Designing a minibinder against a histidine triad nucleotide-binding protein

The site on this histidine triad nucleotide-binding protein, from a Clostridiaceae bacterium, posed a problem of mixed chemistry. A binder had to cover nonpolar side chains spread over a short helix and nearby loops, while also accommodating the acidic, basic and polar groups among them.

Target sequence: MKTKEDCIFCKISSGDIPSKFVWSNEDVIAFHDMNPQAPVHVLLVPRHHSDNILDLAAEEEGRQVFSQLLAAVPRVADALGVSESGFRLIINTGKGGGQSVMHLHIHLVAGEGLSESIV

Starting binder, 67 residues: GNYSEKEAIEAFEEMKRLVDNPKSKEEMRAFLERYKEIKEELKNNPKLHPLIYAFEKLKEKLKKLLQ

Predicted complex (target, then binder):
Amino acid sequence: MKTKEDCIFCKISSGDIPSKFVWSNEDVIAFHDMNPQAPVHVLLVPRHHSDNILDLAAEEEGRQVFSQLLAAVPRVADALGVSESGFRLIINTGKGGGQSVMHLHIHLVAGEGLSESIV
Amino acid sequence: GNYSEKEAIEAFEEMKRLVDNPKSKEEMRAFLERYKEIKEELKNNPKLHPLIYAFEKLKEKLKKLLQ
């Protein structure tokens, strides 16, 4: 498993920085965004460090890591109670895509008032 | 100027050391005052938002030690 020493998400994954997980397993952690943009706003974060989706896609292990994220989605949605009502998954990539933490993560946003507009 | 991820992690580890091995109540009170500024840095920098929960847990422990 690849990690990066000065990465906040790596330290949350290891437990060096405590966080309250909505759900977790050996491969993925999920926790609430502390500045939510919707009534439900959770981050799904692979324990494996890559800076973004492009870097992950270039790695030999990249498809396996992304498959672990995919498998986590229904578990996190069930824990949040949004499987039937629906949610949006967003991956921000790079500064131009609004990525602020350089550790690949998926935003899960849900709740009343999400519009059909993407931006 | 702005806190880097490294600077924020170092501040967290400093606070954790104080909570884990307290030396004096005066040091603990001084850190609680400094924490007001740290909290503003965390709030104003979205990449540091994940640290807010962790710092708040340490603040609660520090306050408990001072009671």

In the starting model, binder helix 1 placed Glu5, Lys6, Ile9 and Phe12 against a target surface formed by Asp6, Ile8, Lys11, Ile17 and Pro18. Binder residues 49 to 54, in helix 3, shared part of that surface and extended to the target's Phe9, Ser19, Lys20, Met34 and Asn35. All structures were computed, and the effect of each substitution was inferred from the predicted interface rather than measured. Each mutant was made from, and compared with, the best design so far, called the incumbent.

1. H49R was expected to enhance affinity, and the mutant became the incumbent. Histidine at this helix 3 position lay against the target's Asn35, and arginine did the same. The contacts alone did not explain the gain, although a longer, positively charged side chain may have suited a target loop that also carried Asp33.

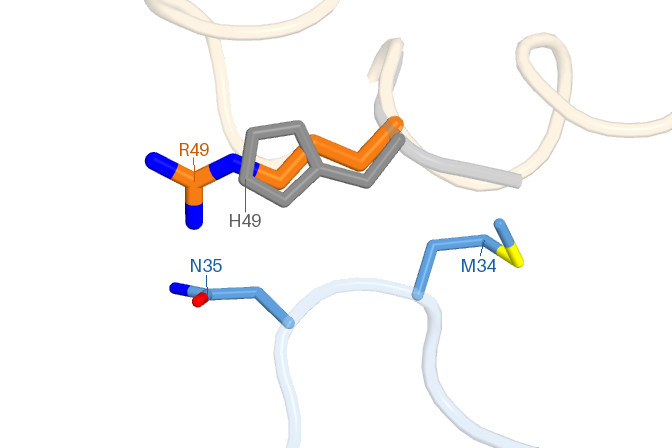
H49R beside target Met34 and Asn35, with the old side chain in gray, the new one in orange and target residues in blue. The close-ups each come from a single predicted structure, whose polar contacts are dashed; the text counts only contacts that most of the models share.

2. L48A was expected to reduce affinity sharply and was discarded. Leu48, in the binder loop before helix 3, had only grazed the target's Ile8, yet with alanine the binder could not be placed reliably. So slight a contact hardly accounted for the loss; the leucine may also have supported the shape of its own loop.

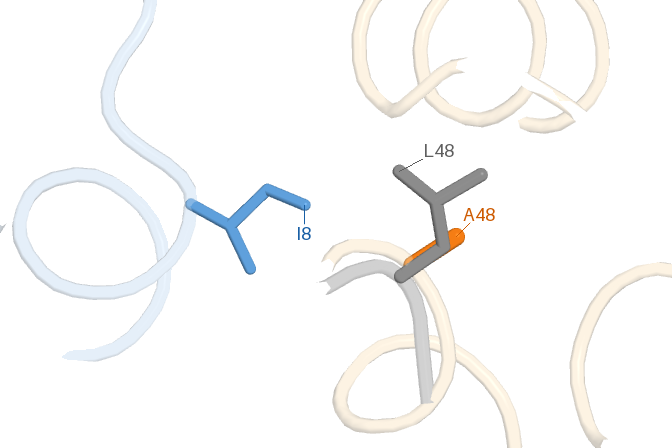
L48A near target Ile8.

3. With I9M, affinity was expected to fall steeply, so isoleucine stayed. Binder Ile9 in helix 1 had rested against the target's Asp6, Ile8 and Lys11, whereas the mutant gave no dependable model of the complex. A compact, branched side chain probably fitted there better than the longer, more flexible methionine.

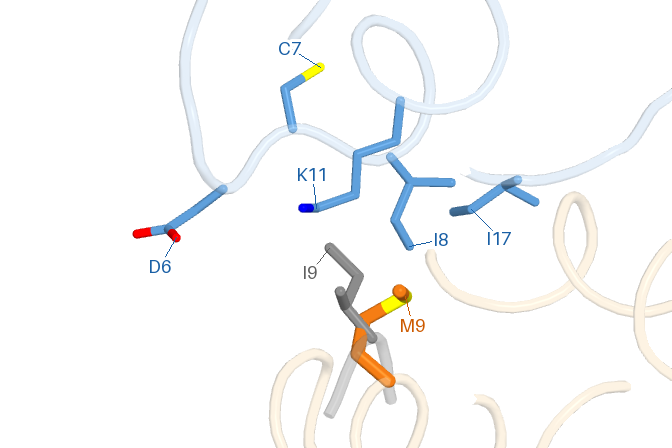
I9M among target Asp6, Cys7, Ile8, Lys11 and Ile17.

4. K6A and L51Q together were expected to reduce affinity greatly, and neither was kept. Binder Lys6 in helix 1 had touched the target's Asp6, and binder Leu51 in helix 3 had covered the target's Ile8 and Ile17. The mutant's position on the target was uncertain. A polar amide facing two isoleucines was a plausible cause, but its effect could not be separated from the loss of the lysine.

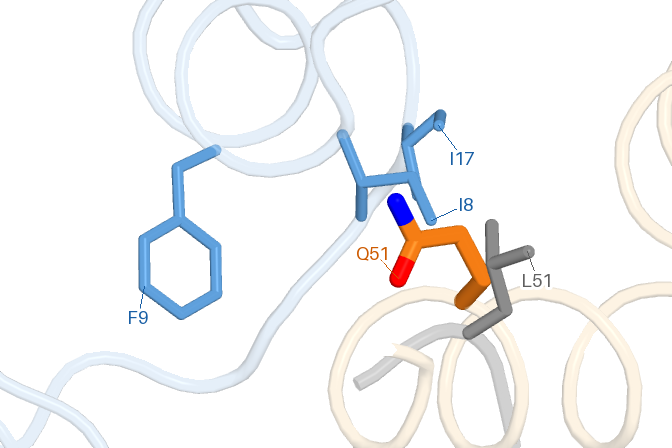
L51Q, overlaid on the earlier design's pose, with target Ile8, Phe9 and Ile17.

5. The pair E10K and A54G was expected to enhance affinity, and both were carried forward. Binder position 10, in helix 1, made no consistent contact with the target as either glutamate or lysine. In helix 3, Ala54 had leaned on the target's Pro18, which glycine only brushed. These contacts offered no clear reason for the gain, and neither substitution could be credited alone.

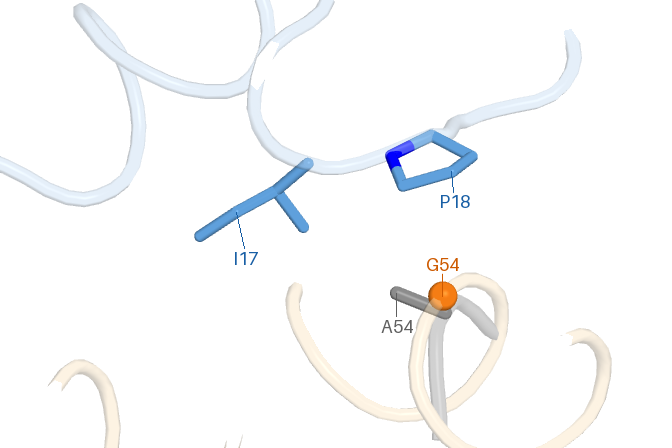
A54G next to target Ile17 and Pro18.

6. A large reduction in affinity was expected from R49E, and the incumbent kept its arginine. Where arginine had lain against the target's Asn35, glutamate brought a negative charge close to the target's Asp33. Binder Ile52 also lost its contact with target Met34. Repulsion between the two acids may have pushed this part of helix 3 away from the loop.

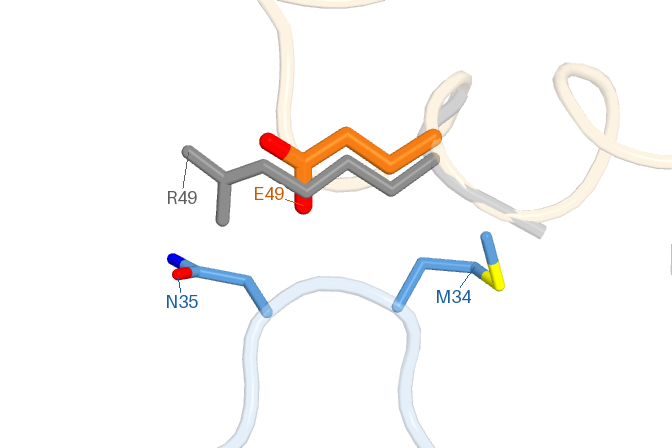
R49E beside target Met34 and Asn35.

7. L51F was expected to reduce affinity severely and was dropped. Leucine had sat against the target's Ile8 and Ile17, but phenylalanine left the binding arrangement unresolved. Since both side chains are nonpolar, the result suggested that shape mattered here, with too little room for a rigid aromatic ring.

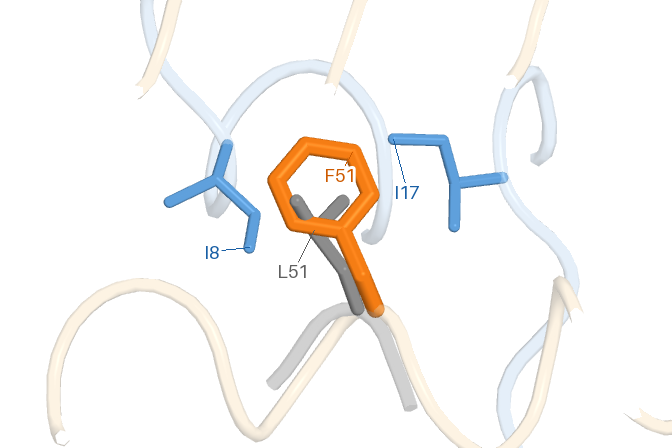
L51F with target Ile8 and Ile17.

8. Combining K6V with E13A, both in helix 1, was expected to reduce affinity substantially, and the incumbent stood. Valine still touched the target's Asp6, as lysine had, while alanine gave up the marginal contact between binder Glu13 and target Lys11. Each substitution removed a charge near an opposite charge on the target, so either or both could have been responsible.

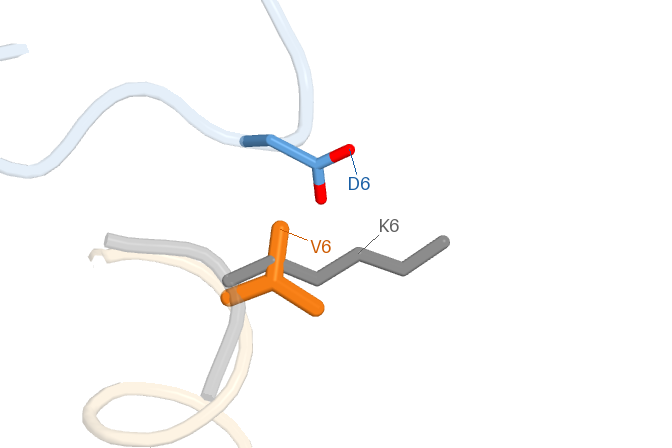
K6V next to target Asp6.

9. For I9F, the expected effect was a steep drop in affinity, and the mutant was set aside. Isoleucine's contacts with target Asp6, Ile8 and Lys11 gave way to a complex that could not be modelled with confidence. Together with the methionine result, this implied that binder position 9 depended on isoleucine's size and branching as well as its nonpolar character.

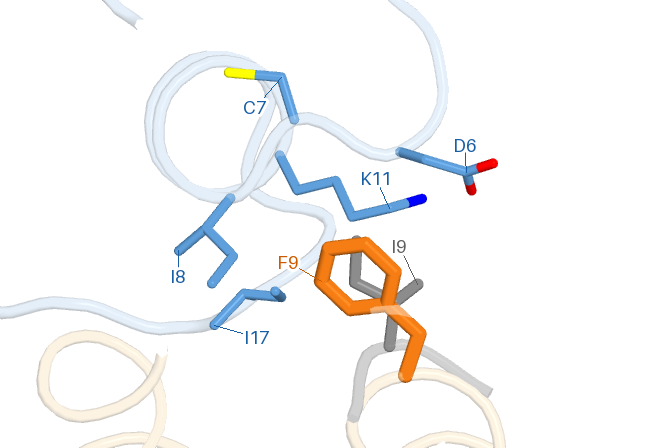
I9F among target Asp6, Cys7, Ile8, Lys11 and Ile17.

10. E13F was expected to enhance affinity and entered the incumbent. Glutamate at this helix 1 position had scarcely reached the target's Lys11, whereas phenylalanine lay against the target's Asp16 and Ile17. The benefit may have come from gaining a firmer contact, from removing a negative charge near acidic target residues, or from both.

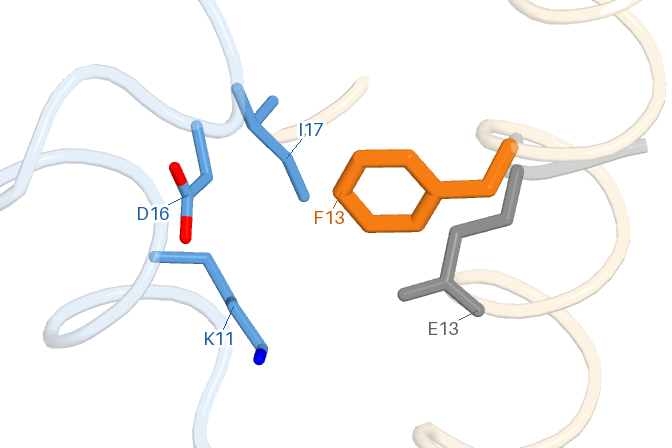
E13F with target Lys11, Asp16 and Ile17.

11. Affinity was expected to be much reduced by L48M, so leucine was retained. Methionine skimmed the target's Ile8 just as leucine had, and binder Phe13 even gained a contact with target Lys11. Nothing in the contacts explained the loss, but both alanine and methionine had now fared badly, hinting at a structural role for leucine in this binder loop.

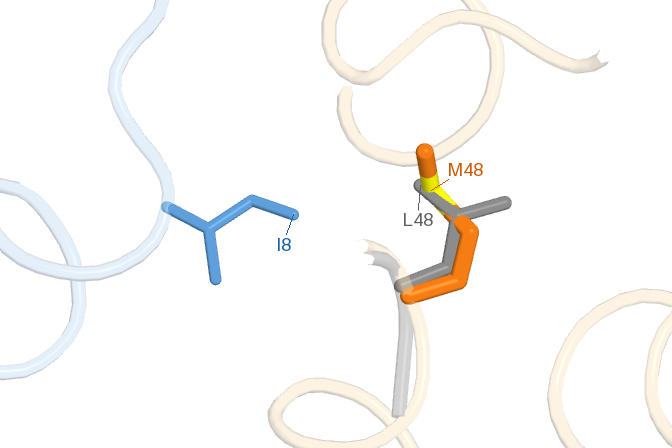
L48M near target Ile8.

12. With P50A, affinity was expected to be enhanced, and the substitution was kept. Proline and alanine, early in binder helix 3, both rested on the target's Phe9, so no new partner accounted for the gain. Removing the proline ring may have let the backbone settle more comfortably while preserving a small nonpolar contact.

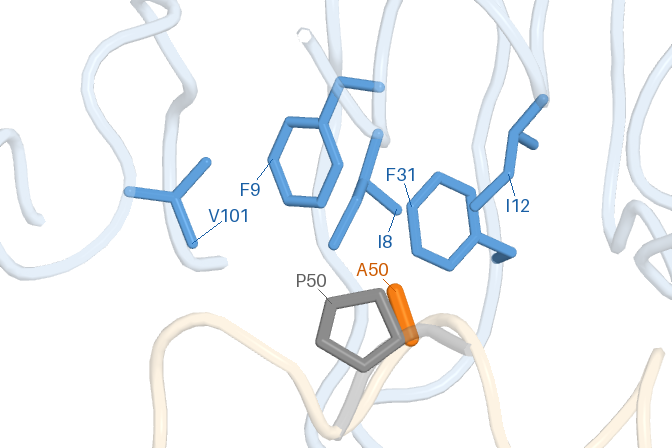
P50A with target Ile8, Phe9, Ile12, Phe31 and Val101.

13. A11I and L58Y were jointly expected to enhance affinity, and this mutant became the incumbent. Binder position 11, in helix 1, had no lasting contact with the target before or after. In helix 3, Tyr58 reached the target's Pro18, where leucine had made no regular contact. Binder Lys57 also came to rest on that proline, and binder Gly54 formed a backbone-to-backbone hydrogen bond with it. Aromatic rings often pack well against proline, which made tyrosine a plausible contributor, although the two substitutions were not introduced separately.

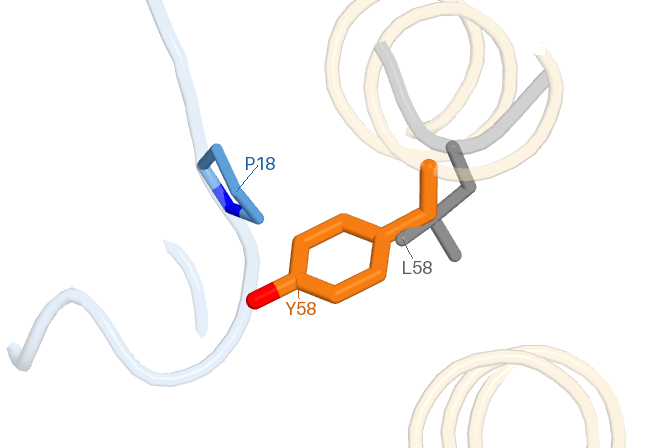
L58Y beside target Pro18.

14. Y58K was expected to reduce affinity drastically and was rejected. Once lysine replaced the tyrosine that had covered target Pro18, the binder had no well-defined placement. Binder Ile11 was still present, so the result pointed to the importance of position 58 itself. A flexible, charged chain probably could not replace the ring's broad face.

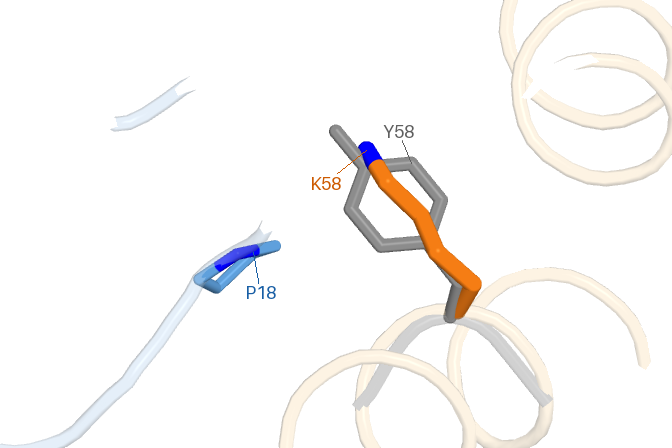
Y58K, overlaid on the earlier design's pose, with target Pro18.

15. A reduction in affinity was expected from F12M, and phenylalanine stayed in helix 1. The ring had spanned the target's Ile17 and Pro18, but methionine reached only Ile17. Binder Phe13 also lost target Ile17, and both the binder's Gly54 hydrogen bond and its Lys57 contact with target Pro18 disappeared. Binder Phe12 therefore seemed to help seat both helices against this loop.

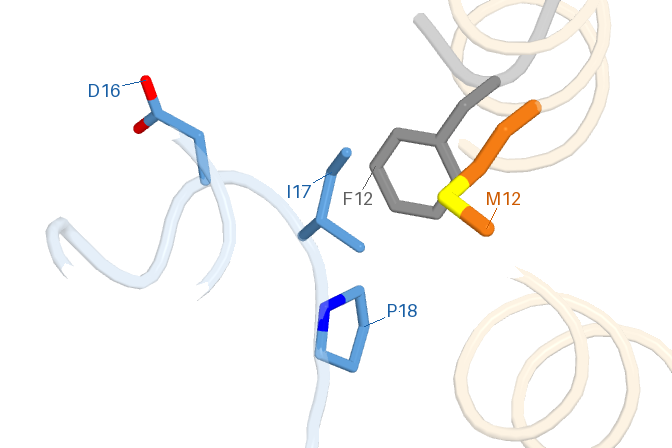
F12M with target Asp16, Ile17 and Pro18.

16. F13K was expected to leave affinity about the same, so the incumbent remained. Phenylalanine's contacts with target Asp16 and Ile17 were exchanged for a salt bridge to target Glu5. The lysine also came near the like charge of target Lys11, and binder Ala50 lost its contact with target Phe9. The gains and losses may have cancelled, and an aromatic ring did not appear essential at binder position 13.

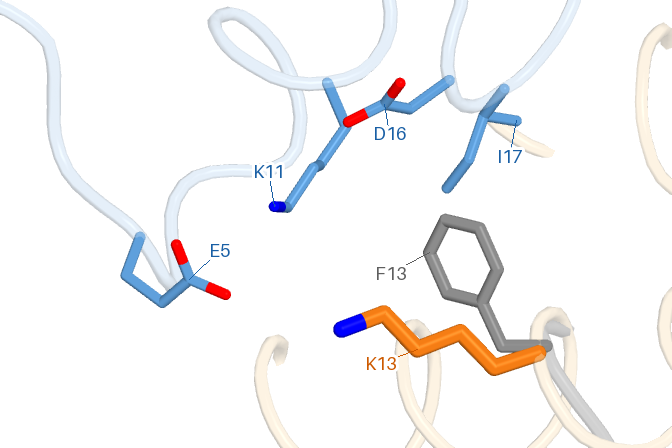
F13K among target Glu5, Lys11, Asp16 and Ile17.

17. Little change in affinity was expected from G54A, and glycine was retained. The restored alanine packed against target Pro18, where glycine had made a backbone hydrogen bond. Either small residue seemed acceptable in this background, which was a further reason not to credit glycine alone for the gain in mutant 5.

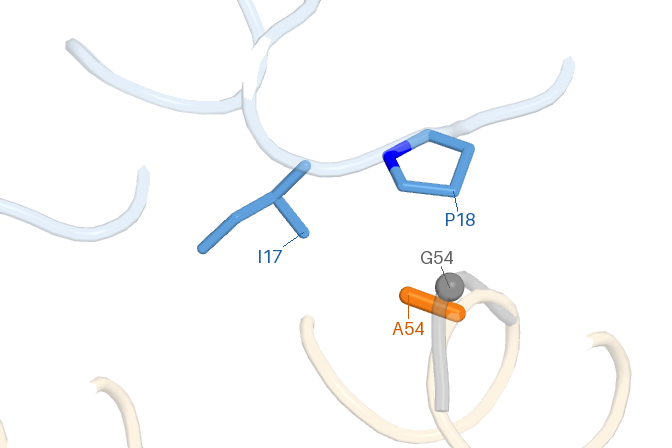
G54A next to target Ile17 and Pro18.

The best design overall was mutant 13, which carried E10K, A11I, E13F, H49R, P50A, A54G and L58Y. Together these substitutions were expected to enhance affinity greatly over the starting binder, and the interface was predicted with confidence.

Final binder sequence: GNYSEKEAIKIFFEMKRLVDNPKSKEEMRAFLERYKEIKEELKNNPKLRALIYGFEKYKEKLKKLLQ

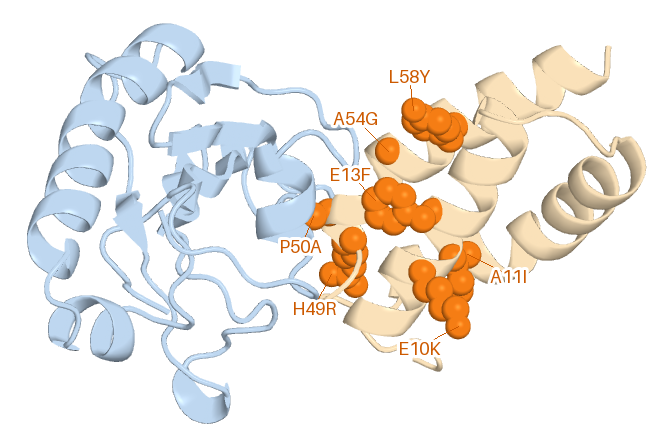
The whole final complex, with the target in pale blue, the binder in pale orange and side chains that differ from the start as orange spheres.

The predictions favored closely fitted aliphatic side chains around the target's Ile8, with isoleucine at binder position 9 and leucine at 48 and 51. The replacements to avoid were methionine or phenylalanine at 9, alanine or methionine at 48, and phenylalanine at 51. Glutamine at 51 and the loss of binder Lys6, beside target Asp6, were also disfavored, though tested only in double mutants. Around the target's Pro18, the predictions favored aromatic rings at binder positions 12 and 58, over methionine and lysine respectively, and accepted glycine or alanine at 54. Against the target's Phe9, alanine was preferred to proline at binder position 50.

In the charged parts of the site, the predictions favored arginine at binder position 49, near target Asp33 and Asn35, and either phenylalanine or lysine at binder position 13. Glutamate was best avoided at both, especially at 49.